Shaping a nanobody against a bacterial dihydrodipicolinate synthetase family protein

This site on a bacterial dihydrodipicolinate synthetase family protein mixes largely nonpolar strands with loops bearing acidic side chains and polar backbone groups. A binder must fit that surface while compensating any polar group it strips of water. Every structure and binding effect here is computed; none of these binders has been made or tested.

Target sequence: MTITRGTRGVYAIAPTPFEPDGSIDVTSLDRLVDFYGEVGVDGLTVLGQLGEAPKLDQDEALDIARRVIARTDVPVVVGVSAPGFAAMRSLTAAVMDAGAAGVMIAPPRTLRTDDQVVGYYAGAAQAIGTDVPFVIQDYLY

Starting nanobody: QLQLVESGGGLVQAGGSMRLSCAASRNIFFYTMGWHRQAPGKQRELVAKILNERTDYADSVKGRFTISRDNTKNTVYLQMNSLKVEDTAVYYCAAELYGKKKDYWGQGTQVTVSS

Co-folded model of the target and the binder:
């Protein structure tokens, strides 16, 4: 379980639980959200685990975000990493409309230099909108 | 439950400066933080707000007041310069979470500007 260091306080990752048939286990998702509320976390992140987004279509991702946002009173930060900025923009707009506090973005693992990473995040910020709060997902190989 | 506690108010001469602080009990990075004020007999009005790095100010304070935040201390500041008698009010720290219709308010701190 990863807590982002881009914010002070305790943000817990709520990974998407799946049933054996690949459907979303909403009962387990709700229990996880409730558990973190009991623990007293400062906020939650959803859809931020590597590999999670390819398992979900856009409607499923939005349903998860809406469900978590509705169930908790702490900030919910939604992972919107996507292969292209158009998909990132579309998902960002939808989750922000659903009441997300902001979004989380991981850079492509193909970037090699600081200039490439800076350029990527400049483009991502333009794609999601300058008023949308976001954090950089820090993860290792 | 987010709690907000203001400090730094008091008496100051017109033309002077004062800095208000608002300590938050939780991480405030994703909240829109703001300062409001209420003069005797008047409605509470927005003074300044900040989300991310974007700030917005009431026309009456623009150029004189600066809102800032220190996320490592979960604290928001209001630097008030060139104070005028009409700036006399109780100043309230407020937090709102985008997409949730719930506001959090501090108890307020009195600022009195004497001529």
């Amino acid at each position: 379980m990863t807590i982002t260091r881009g914010t002070r306080g305790v943000y817990a990752i709520a990974p998407t639980p799946f049933e054996p048939d690949g459907s979303i286990d909403v009962t387990s998702l709700d229990r996880l959200v409730d558990f973190y509320g009991e623990v007293g976390v400062d906020g939650l992140t959803v859809l931020g685990q590597l590999g999670e987004a390819p398992k979900l279509d856009q409607d499923e991702a939005l349903d998860i975000a809406r469900r978590v946002i509705a169930r908790t009173d702490v900030p919910v930060v939604v992972g919107v990493s996507a292969p292209g900025f158009a998909a990132m923009r579309s998902l960002t707009a939808a989750v922000m409309d659903a009441g997300a506090a902001g979004v989380m973005i991981a850079p492509p693992r193909t970037l090699r230099t600081d200039d490439q990473v800076v350029g990527y995040y400049a483009g991502a910020a333009q794609a999601i909108g300058t008023d949308v709060p976001f954090v950089i997902q820090d993860y290792l190989y | 439950q987010l709690q907000l506690v203001e400090s730094g108010g008091g008496l100051v001469q017109a033309g002077g400066s004062m800095r208000l602080s608002c300590a938050a009990s939780r991480n405030i990075f994703f909240y829109t933080m703001g300062w409001h004020r209420q003069a005797p007999g008047k409605q509470r009005e927005l003074v300044a707000k900040i989300l991310n790095e974007r700030t917005d100010y009431a026309d009456s304070v623009k150029g004189r007041f600066t809102i800032s935040r220190d996320n490592t201390k979960n604290t928001v500041y209001l630097q008030m310069n060139s104070l005028k008698v009409e700036d006399t009010a109780v100043y309230y720290c407020a937090a709102e979470l985008y997409g949730k219709k719930k506001d959090y308010w501090g108890q307020g701190t009195q600022v009195t500007v004497s001529s």

Numbering is sequential along each chain, with no antibody scheme. Target residues are identified as such; all others belong to the binder.

What happens on changing Lys100 to Pro in CDR3, where lysine hydrogen-bonds to the backbone of target Ile69 and Thr72?

Result: Predicted binding is weaker, and the starting design stays. No reliable pose emerges, but proline cannot donate those bonds and may also distort the loop.

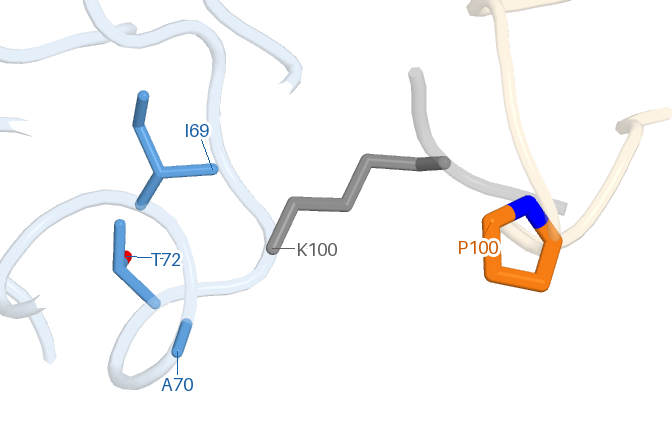
Lys100 to Pro, overlaid on the earlier pose near target Ile69 and Thr72, with the old side chain gray, the new orange and the target blue. These views use one predicted model apiece and draw its polar contacts as dashes; the text goes by what most predictions agree on, which may be fewer bonds.

What about Glu53 to Leu in CDR2 with Tyr98 to Lys in CDR3? The glutamate has no lasting contact, while the tyrosine rests on target Met96.

Result: The pair is predicted to be beneficial and is kept. Leu53 meets target Thr2, while Lys98 only grazes target Met96 and Gly99. Added packing or a more positive charge could be responsible.

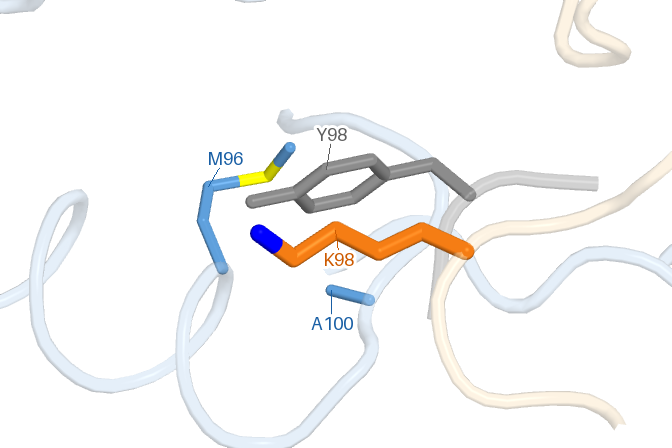
Tyr98 to Lys beside target Met96 and Ala100.

How does Phe30 to Trp fare with Leu97 to Asp? In CDR1, Phe30 nestles among target residues including Tyr11, Val77, Ala101, Pro133 and Val135; in CDR3, Leu97 touches target Val74 and Pro75.

Result: The variant is predicted to be neutral and is not kept. Trp30 hydrogen-bonds to target Tyr11, and Asp97 loses contact. The pose shifts, adding CDR2 contacts with target Val132 while CDR1 releases target Asp42, so gains and losses may cancel.

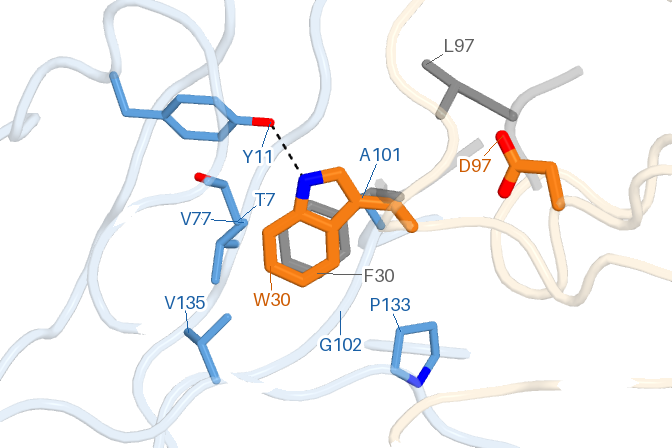
Phe30 to Trp and Leu97 to Asp, with target Tyr11, Val77 and Pro133.

Does changing Leu53 to Asn matter, given that leucine lies against target Thr2?

Result: Predicted binding is about the same, and Leu53 stays. Asn53 finds no steady partner, suggesting that the earlier gain owes more to removing Glu53 or changing Tyr98 than to leucine's packing.

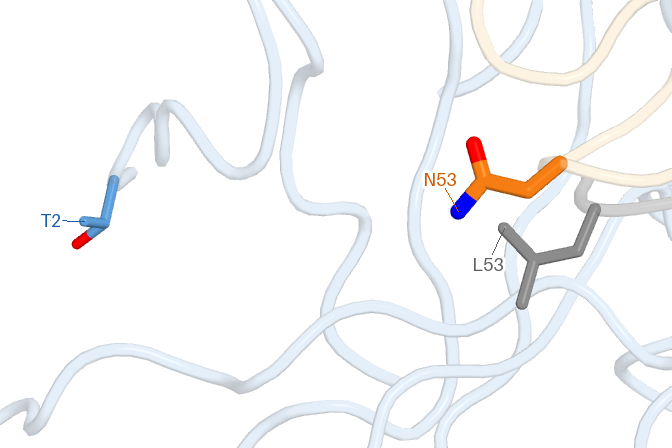
Leu53 to Asn near target Thr2.

What follows from Asn27 to Asp in CDR1 and Arg54 to Glu in CDR2? Asn27 contacts target Thr7, Arg8, Tyr11 and Asp42, and Arg54 forms a salt bridge with target Asp131.

Result: The variant comes out ahead in the prediction and becomes the best design so far. Asp27 gains a hydrogen bond to target Tyr11, Glu54 to target Thr130, and the unchanged Asn52 to the backbone of target Val132. Together these may outweigh the lost salt bridge.

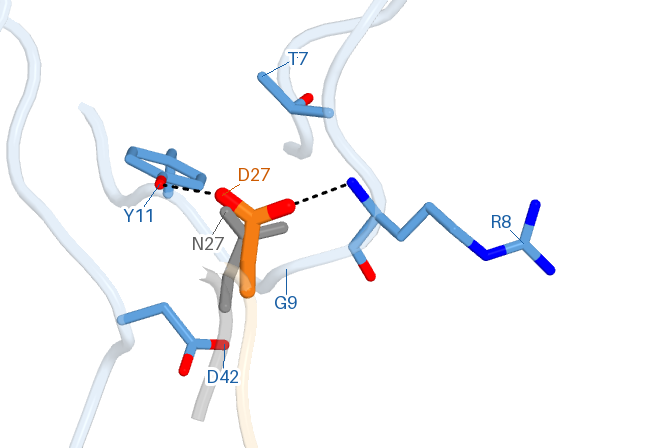
Asn27 to Asp among target Thr7, Arg8, Tyr11 and Asp42.

What is the effect of Asn52 to Ala with Glu96 to Trp? Asn52 hydrogen-bonds to the backbone of target Thr130 and Val132, while Glu96 in CDR3 has no consistent target partner.

Result: The calculation favors the pair, and both changes carry forward. Ala52 fits against target Asp131, Val132 and Pro133, while Trp96 also lacks a partner. A small side chain may suit this target loop, though an indirect effect of Trp96 is possible too.

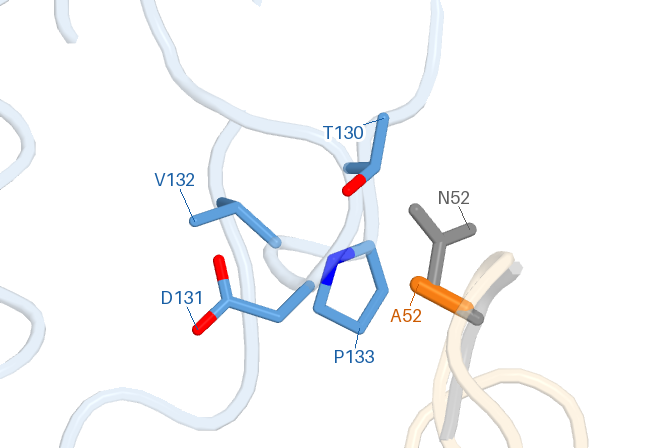
Asn52 to Ala along target Thr130 through Pro133.

How about Glu54 to Tyr with Leu97 to Met? The glutamate hydrogen-bonds to target Thr130, and the leucine leans on target Pro75.

Result: This variant comes out behind in the prediction and is dropped. Met97 still touches target Pro75, while Tyr54 bonds to target Thr130 backbone to backbone. Losing the carboxylate, a good hydrogen-bond acceptor, may be the cost.

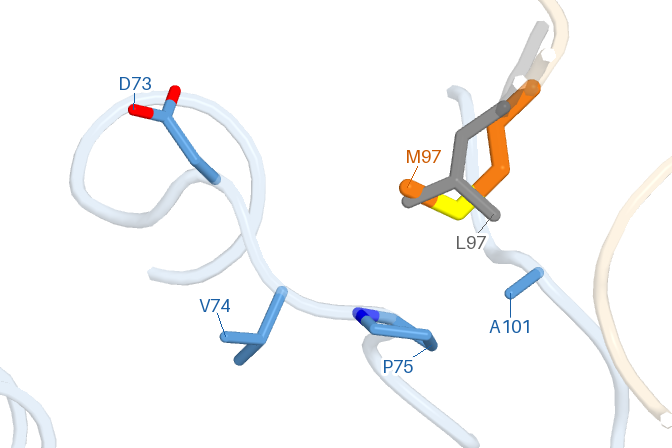
Leu97 to Met beside target Val74 and Pro75.

What does Phe30 to Gln do alongside Leu97 to Ile? Phe30 covers the nonpolar patch around target Val77, and both old residues touch target Pro75.

Result: Predicted binding is far weaker, so neither is kept. The binder cannot be placed with confidence. Putting a polar amide on that patch seems likelier to hurt than exchanging leucine for its isomer.

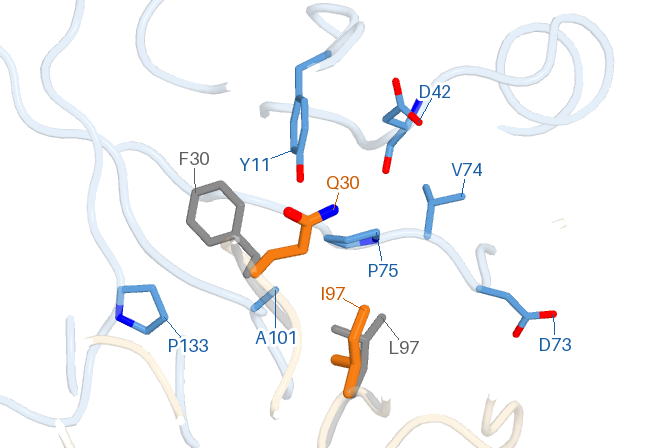
Phe30 to Gln and Leu97 to Ile, overlaid on the earlier pose with target Tyr11, Pro75 and Pro133.

What if the only change is Asp27 to Trp? The aspartate touches target Arg8 and hydrogen-bonds to target Tyr11.

Result: Predicted binding is stronger, giving a new best design so far. Trp27 lies against target Tyr11, and Arg26 trades a bond to the backbone of target Gly40 for contact with target Asp42. Broad aromatic packing appears to be worth more here than the hydrogen bond.

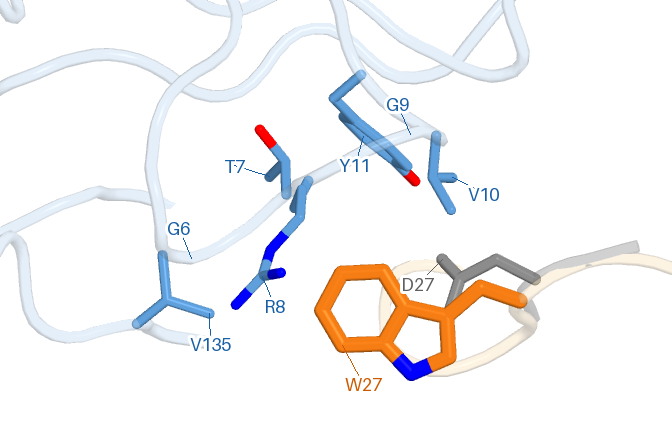
Asp27 to Trp near target Arg8, Tyr11 and Val135.

What happens when two starting residues return, Trp27 to Asn and Glu54 to Arg? Trp27 currently touches target Tyr11, and Glu54 target Thr130 and Asp131.

Result: The pair is predicted to be deleterious and is set aside. Asn27 merely brushes target Thr7, and Arg54 touches target Asp131 without regaining its salt bridge. Lost ring packing and the missing bond to target Thr130 may both contribute.

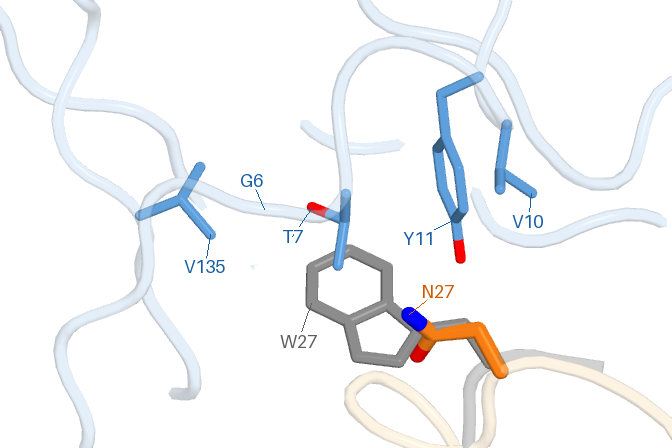
Trp27 to Asn near target Thr7 and Tyr11.

How do Glu54 to Ser and Leu97 to Gly fare together? The old side chains meet target Thr130 and Asp131, and target Val74 and Pro75, respectively.

Result: They are strongly disfavored by the calculation and discarded. Ser54 bonds to target Thr130 through its backbone, Gly97 loses contact, and Phe29 leaves target Val135. A new salt bridge from Lys98 to target Asp97 apparently cannot offset reduced packing and perhaps a floppier CDR3.

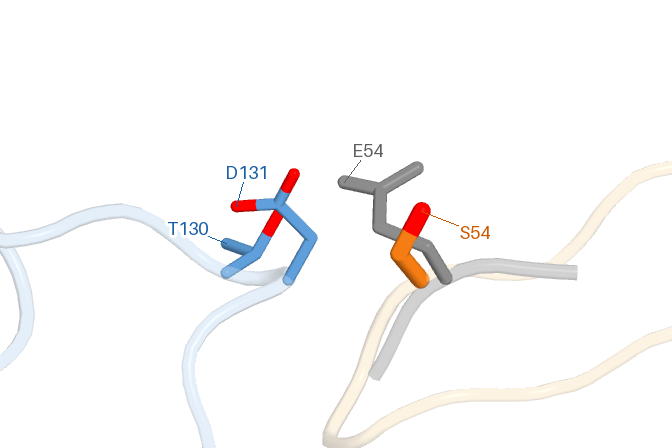
Glu54 to Ser beside target Thr130 and Asp131.

What about Phe30 to Leu with Tyr31 to Val? Phe30 occupies the nonpolar patch, and Tyr31 rests on target Pro75.

Result: The variant falls far behind in the prediction and is dropped. With no dependable pose, one can only infer that smaller aliphatic side chains cannot replace one or both rings.

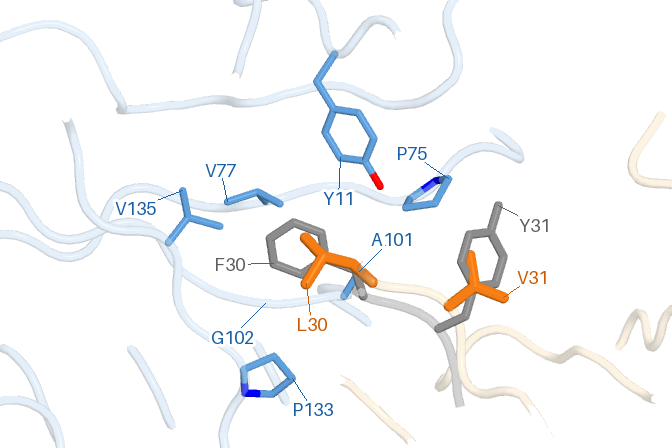
Phe30 to Leu and Tyr31 to Val, with target Tyr11, Pro75 and Val77.

What comes of Phe29 to Met with Phe30 to Tyr? Phe29 lies along target Pro133, Phe134 and Val135, beside the patch under Phe30.

Result: Predicted binding is much weaker, and both phenylalanines stay. Met29 loses target Pro133, while Tyr30 loses target Val135 and hydrogen-bonds to the backbone of target Val103. Burying a hydroxyl may cost more than that bond returns, and methionine may pack less well.

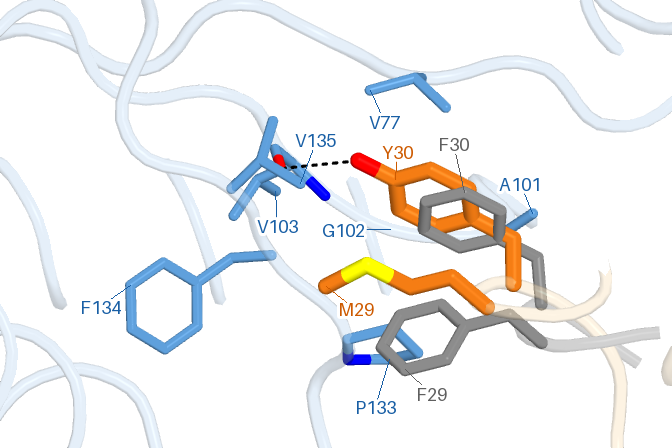
Phe29 to Met and Phe30 to Tyr, with target Val103, Pro133 and Val135.

How does Trp27 to Tyr combine with Lys100 to Val? Trp27 contacts target Tyr11, and Lys100 bonds to the backbone of target Ile69 and Thr72.

Result: The combination is predicted to be strongly deleterious and is not kept. Tyr27 touches target Arg8 and Tyr11, Val100 scarcely reaches target Asp73, and Phe29 loses target Phe134 and Val135. Losing lysine's hydrogen bonds probably contributes, though the smaller ring may too.

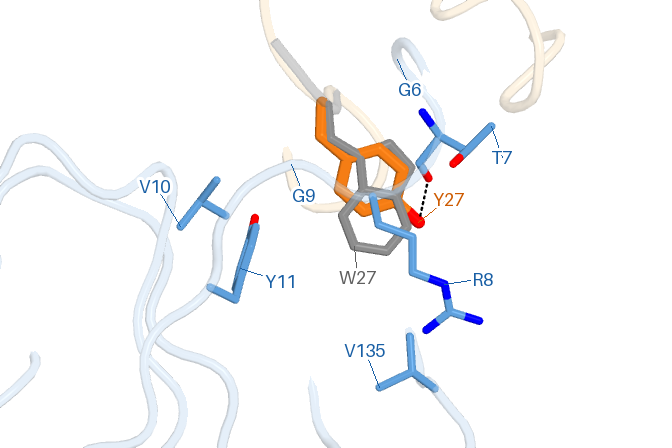
Trp27 to Tyr near target Arg8 and Tyr11.

What about Ala52 to Arg with Lys100 to Ser? Ala52 sits against target Asp131 through Pro133, while Lys100 holds the same backbone bonds.

Result: The calculation disfavors the pair, so the best design so far stands. Arg52 hydrogen-bonds to the backbone of target Gly129 and Val132, but Ser100 has no stable contact and Phe29 leaves target Val135. Serine is probably too short to replace lysine, and arginine's bulk may also disturb the fit.

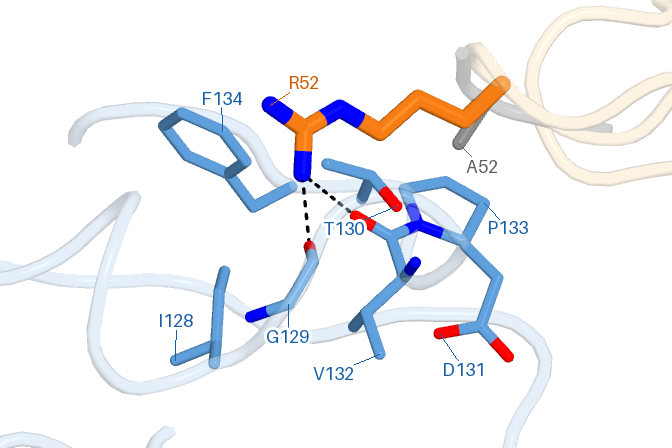
Ala52 to Arg along target Gly129 through Phe134.

The best design overall carries Asn27 to Trp, Asn52 to Ala, Glu53 to Leu, Arg54 to Glu, Glu96 to Trp and Tyr98 to Lys. It comes out far ahead of the start in the prediction, with moderate confidence in its modelled interface.

Final sequence: QLQLVESGGGLVQAGGSMRLSCAASRWIFFYTMGWHRQAPGKQRELVAKILALETDYADSVKGRFTISRDNTKNTVYLQMNSLKVEDTAVYYCAAWLKGKKKDYWGQGTQVTVSS

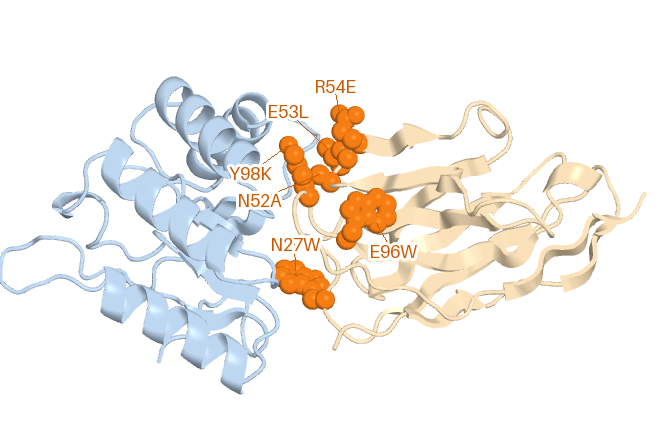
The final complex, with the target pale blue, the binder pale orange and side chains that differ from the start as orange spheres.

What does this target want from a binder? The predictions favor an aromatic CDR1: Trp27 against target Tyr11, Phe29 and Phe30 over the nonpolar surface around target Val77, Pro133 and Val135, and Tyr31 joining Leu97 on target Pro75. Around that core, they favor a long hydrogen-bond donor, Lys100, reaching the backbone of target Ile69 and Thr72, a small Ala52 beside target Val132, and Glu54 bonding to target Thr130. Position 53 accepts either leucine or asparagine.

The predictions argue against glutamine, leucine or tyrosine at position 30, removing the neighboring rings, shortening Lys100 or replacing Glu54. Most of these preferences rest on paired changes; only the gain from Trp27 and the loss from Pro100 are isolated.